# Fitting a Nanobody to a Charged Helical Surface

A surface that mixes charged and nonpolar side chains poses a chemical problem: a binder must cover the nonpolar groups while replacing the water it strips from their polar neighbors. The target here, a DNA binding protein from an unclassified Caudoviricetes virus, presented such a surface along its helices. Both the structures and the changes in binding described below were computed, with nothing measured in the laboratory.

Target sequence: MSEQTPYPQNRRLADARDDILTVHEFLDWCESQDIVLATPDDRDRLVKISEDTVTLVERSFGIDSAAVEAERRAMLESLRRPA

Starting nanobody: QVQLVESGGGSVQAGGSLRLSCAASGQTSSIRSVGWFRQAPGKEREGVAALFLYYDVPYYADSVKGRFTVSLDNAKNTVYLQMNSLKPEDTALYYCAAAIRWYRRALLEDNYDYWGQGTQVTVSA

Residues are numbered sequentially along each chain, not by an antibody scheme. Initially, the binder's CDR2 loop met the target through F52, Y54, Y55, D56, V57 and Y59, and its CDR3 loop through W102 and R104. Each trial applied one or more swaps to the working design, the best found up to that point.

## Trial 1: D56E/Y59H/W102H

Relative to the starting design, D56E/Y59H/W102H was predicted to disfavor complex formation. Binder D56 had made a backbone hydrogen bond with target R17, binder Y59 had bonded to target D18, and binder W102 had rested against target L21, H24 and D28. The variant could not be placed reliably, so no single swap could be blamed, and all were discarded.

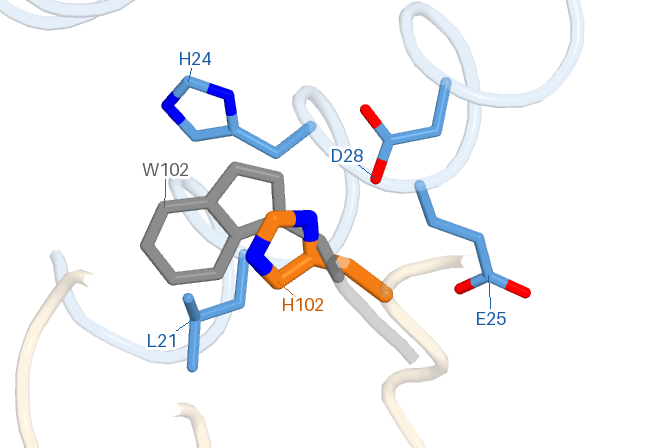
W102H near target L21, H24, E25 and D28, with the old side chain gray, the new one orange and target residues blue. Throughout, dashed lines are the polar contacts of just the one model drawn; the description keeps to bonds found in a majority of the models.

## Trial 2: Y103R

The Y103R mutant was expected to bind more avidly than the working design. In CDR3, the tyrosine had only grazed target E25, and arginine brushed both E25 and D28. A positive charge may have suited these carboxylates, although such faint contacts did not fully explain the gain. The swap was kept.

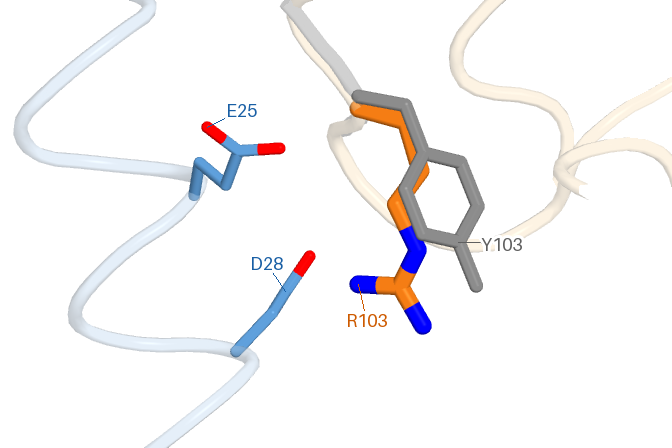
Y103R beside target E25 and D28.

## Trial 3: F52I

F52I gave a looser binder in the prediction. The phenylalanine ring had lain against target L21, whereas isoleucine scarcely reached it, and binder V57 also lost contact with that leucine. In this background, the smaller side chain apparently covered the nonpolar patch less well. The working design retained F52.

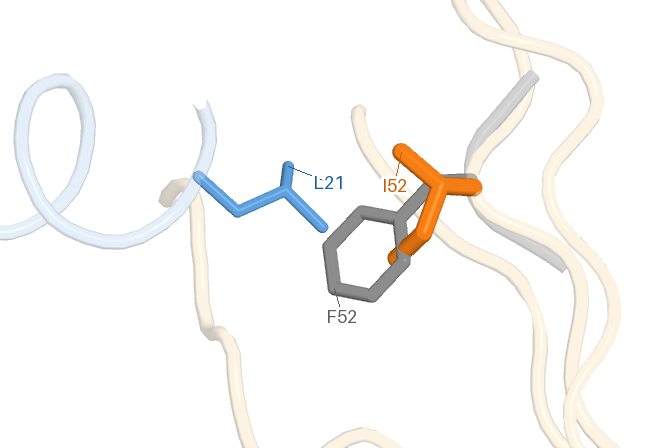
F52I beside target L21.

## Trial 4: W102S

W102S was computed to disfavor complex formation strongly and was rejected. Tryptophan had covered target L21, H24 and D28, with a hydrogen bond to H24 and a backbone hydrogen bond to D28. No dependable binding arrangement emerged with serine, whose short side chain probably could not replace the broad indole surface.

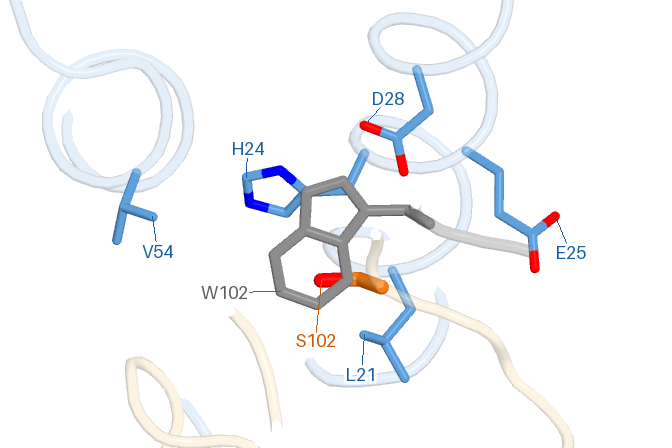
W102S among target L21, H24, E25, D28 and V54.

## Trial 5: Y55R/D56W/R104V

The Y55R/D56W/R104V mutant was expected to bind less avidly and was set aside. Binder Y55 had nestled among target L13, R17, I20, L21 and H24, next to the backbone bond between binder D56 and target R17. Binder R104 had formed a salt bridge with target D18 and a hydrogen bond with target T22, neither possible for a valine side chain. The variant's position was uncertain, leaving each swap's share unresolved.

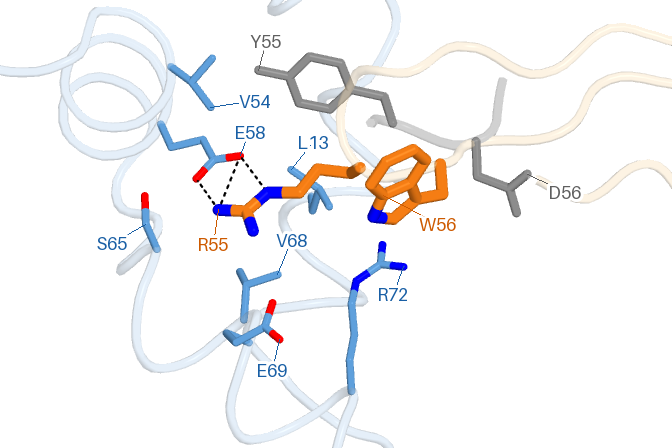
Y55R and D56W with target residues including L13, V54, E58 and R72.

## Trial 6: W102N/R104S

W102N/R104S made a much looser binder by prediction and was dropped. The original CDR3 side chains had together spanned the target helix from D18 to D28. Asparagine and serine can form hydrogen bonds, but plausibly lacked the reach and surface to cover this stretch. No trustworthy complex was available to check that explanation.

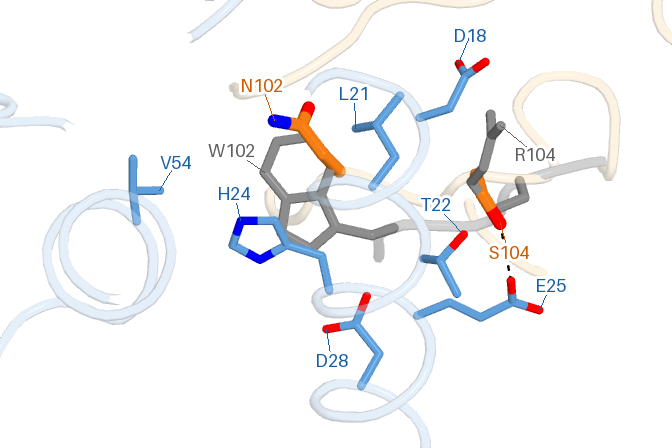
W102N and R104S along target D18, L21, T22, H24, E25 and D28.

## Trial 7: Y55I/W102N

Relative to the working design, Y55I/W102N was predicted to disfavor association greatly. Both aromatic residues had contacted target L21 and hydrogen-bonded to target H24. Removing the rings together probably undermined the hold of both loops on this patch, although the new contacts could not be established. Neither swap was retained.

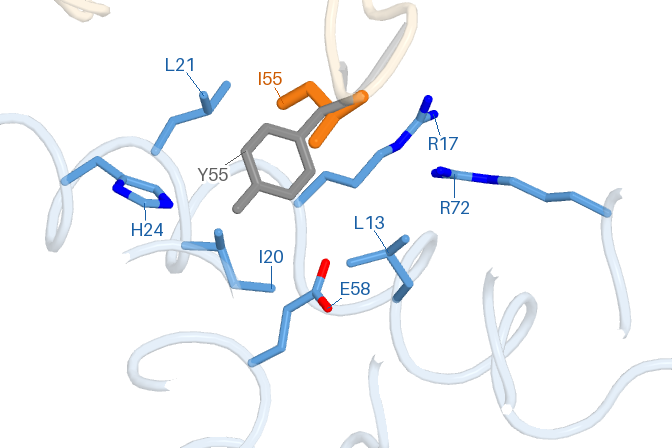
Y55I, with the variant laid onto the earlier design's pose, near target L13, R17, I20, L21 and H24.

## Trial 8: Y54Q/Y55F

The Y54Q/Y55F mutant was expected to bind far less avidly and was discarded. Binder Y54 had leaned on target V54 and hydrogen-bonded to target E58, while binder Y55 had bonded to target H24. Glutamine removed the first ring, and phenylalanine removed the second ring's hydroxyl. Either loss could have mattered, and the poorly defined complex did not distinguish them.

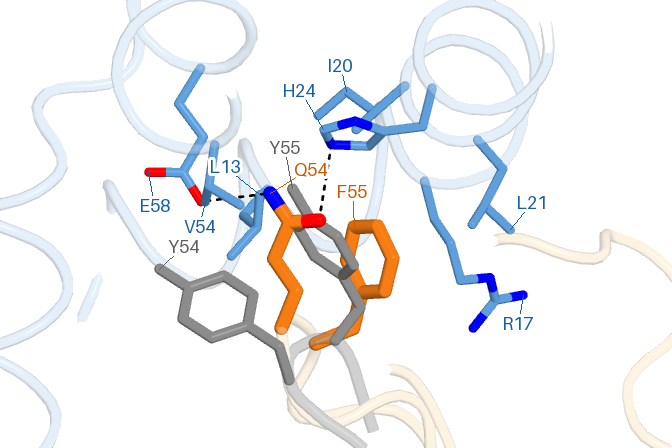
Y54Q and Y55F with target residues including L21, H24, V54 and E58.

## Trial 9: Y54R/A99S/W102Y

Y54R/A99S/W102Y produced a tighter binder in the prediction and became the working design. Binder R54 kept contact with target V54 and formed salt bridges with target E58 and E69. It also made a backbone hydrogen bond with target R72, despite their like charges. Binder position 99 had no steady target contact before or after, and binder Y102 still covered target L21 and H24 but lacked tryptophan's hydrogen bonds.

Elsewhere, binder R32, Y55 and R101 gained polar contacts with target T53, E58 and D28, respectively, while binder R104 lost some contacts. The new charge pairing was a plausible source of the gain, but no swap was tested alone here.

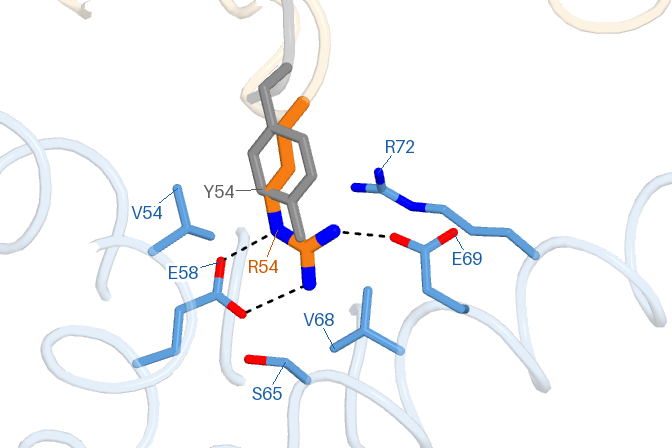
Y54R among target V54, E58, S65, V68, E69 and R72.

## Trial 10: F52V/Y102H/R103K

F52V/Y102H/R103K was computed to disfavor complex formation and was not kept. Binder V52 hardly reached target L21, and binder H102 lost that leucine while remaining against target H24. Lysine preserved the salt bridge that binder R103 had by now formed with target D28, but binder R32 and R101 lost their recent contacts. Poorer coverage of target L21 offered one reasonable explanation.

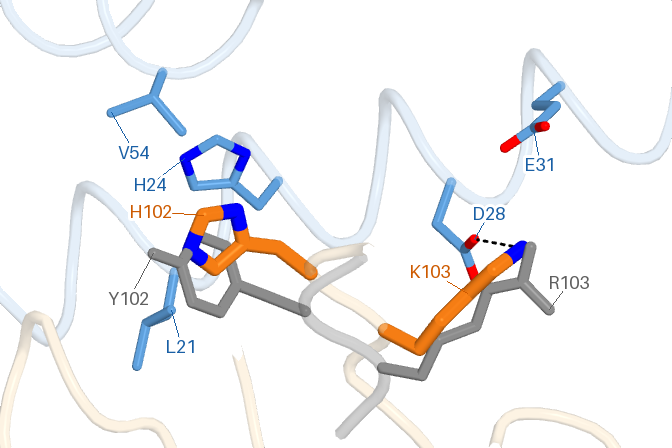
Y102H and R103K near target L21, H24, D28 and E31.

## Trial 11: Y102W

The Y102W mutant was expected to bind more avidly than the working design. Tryptophan restored the contact and backbone hydrogen bond with target D28, along with the hydrogen bond to target H24. Binder R104 regained its salt bridge with target D18, although binder R32, R54 and R101 gave up contacts. This single swap suggested that indole fitted the site better than phenol. It was carried forward alongside R54 and S99.

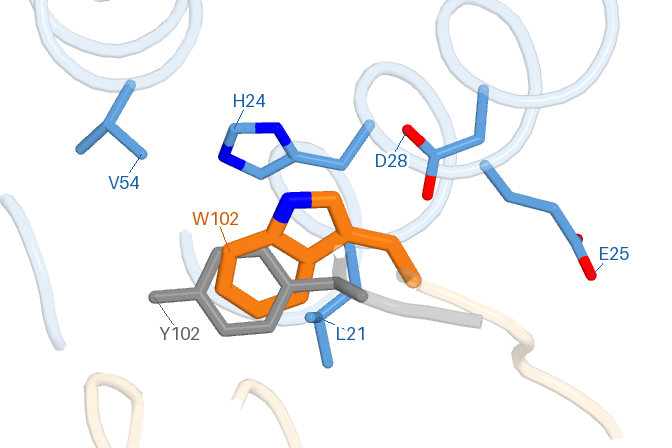
Y102W among target L21, H24, E25, D28 and V54.

## Trial 12: F52H/R54Y/W102Y

F52H/R54Y/W102Y was predicted to make a much looser binder and was rejected. It put a more polar ring where phenylalanine had met target L21, removed the charge paired with target E58 and E69, and surrendered the indole. Trial 11 implicated the last change, but without a credible binding geometry the other contributions remained uncertain.

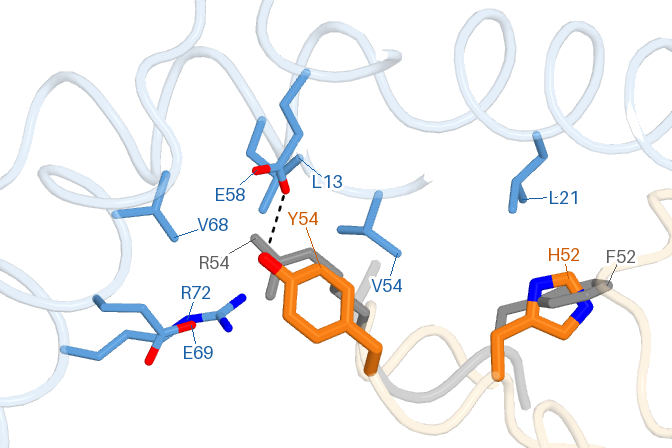
F52H and R54Y with target residues including L21, V54, E58 and E69.

## Trial 13: F52I/R103S

Relative to the working design, F52I/R103S was computed to favor complex formation, and both swaps were kept. Isoleucine now sat against target L21, although binder V57 again lost that contact. Serine, like the arginine it replaced, only skimmed target E25. Nearby, binder R104 gained a salt bridge with target E25, and binder W102 reached target V54.

Serine may have let its CDR3 neighbors settle differently, though its effect was not isolated. The contrast with trial 3 suggested that the value of isoleucine depended on the surrounding sequence.

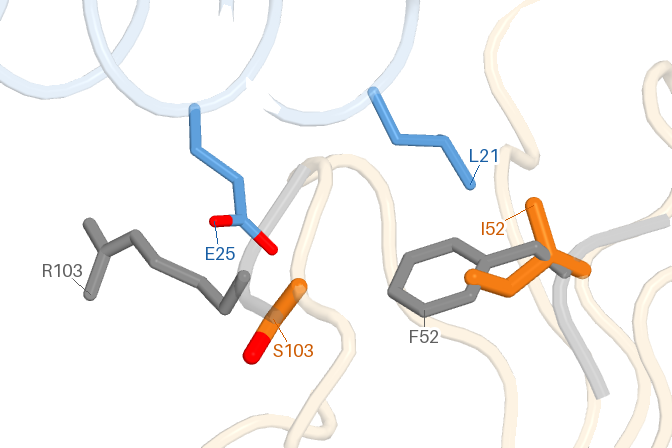
F52I and R103S with target L21 and E25.

## Trial 14: R54E

The R54E mutant was expected to bind far less avidly. Glutamate still touched target V54, but lost the salt bridges with target E58 and E69 and placed a negative charge near E58. Binder Y55 also lost its hydrogen bond to that target residue. Charge complementarity was therefore the likely advantage of arginine, which stayed in place.

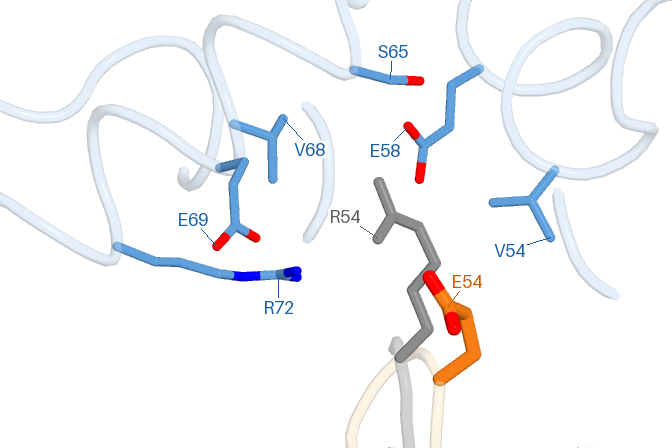
R54E among target V54, E58, S65, V68, E69 and R72.

## Trial 15: W102Y/R104N/E109S

W102Y/R104N/E109S gave a far looser binder in the prediction and was dropped. Tyrosine met target H24 and V54 but lost target L21 and D28. Asparagine made only glancing contacts where arginine had bonded to target D18, T22 and E25. Binder position 109 had no persistent target contact in either form, so the first two swaps were the likelier causes.

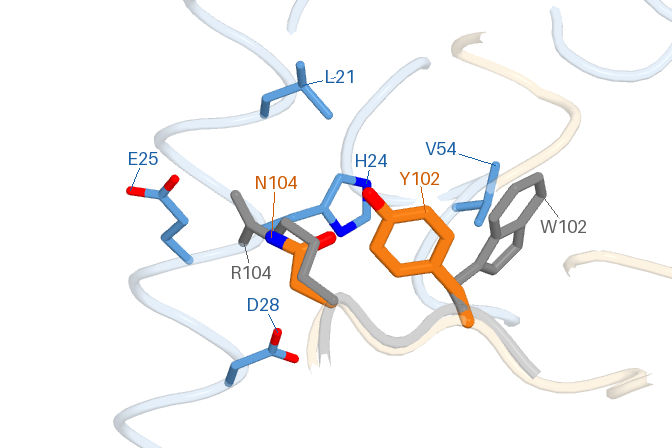
W102Y and R104N, with the old binder laid onto the new pose, near target L21, H24, E25, D28 and V54.

## Trial 16: R54Y/W102Y/S103Y

R54Y/W102Y/S103Y was predicted to disfavor association sharply, and the working design stood. The swaps removed the cation facing target E58 and E69, replaced the indole bonded to target H24, and added bulk near target E25. Earlier trials made the first two changes plausible liabilities, but this variant's placement was too uncertain to confirm that.

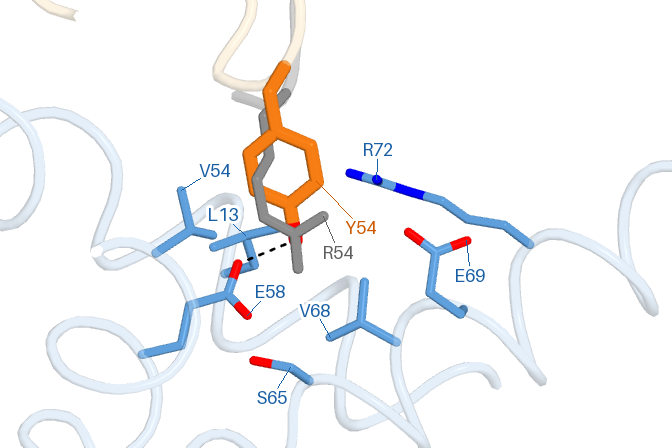
R54Y with target residues including V54, E58, E69 and R72.

## The resulting design

The best design came from trial 13. It differed from the start by F52I/Y54R/A99S/Y103S and was predicted to bind far better, with a confidently modelled interface.

Final sequence: QVQLVESGGGSVQAGGSLRLSCAASGQTSSIRSVGWFRQAPGKEREGVAALILRYDVPYYADSVKGRFTVSLDNAKNTVYLQMNSLKPEDTALYYCAASIRWSRRALLEDNYDYWGQGTQVTVSA

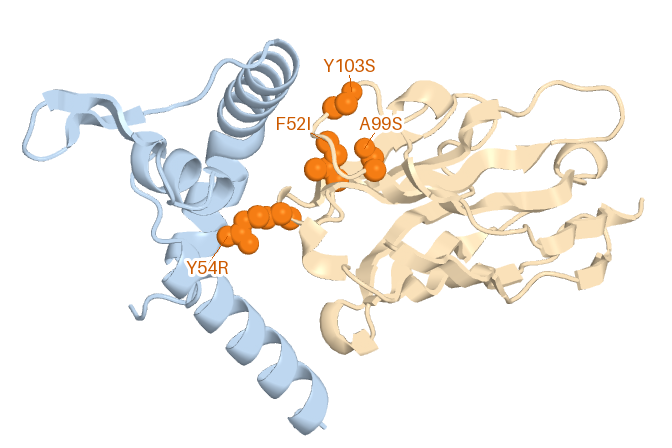
The final complex, with the target pale blue, the binder pale orange and side chains that differ from the start as orange spheres.

## What this target wants from a binder

The predictions favored an aromatic center flanked by positive charges. The clearest preferences were tryptophan at binder position 102, covering target L21 and bonding to H24 and D28, and arginine at binder position 54, pairing with target E58 and E69. Binder Y55 supplied broad packing and hydrogen bonds, and binder R104 reached target D18, T22 and E25, although both were changed only in combination with other swaps. Binder position 52 appeared to need a nonpolar side chain that reached target L21, with the choice there and at position 103 depending on context.

The predictions argued against a negative charge at binder position 54, small polar residues at 102, and combinations that replaced Y55, shortened R104 or left target L21 less covered.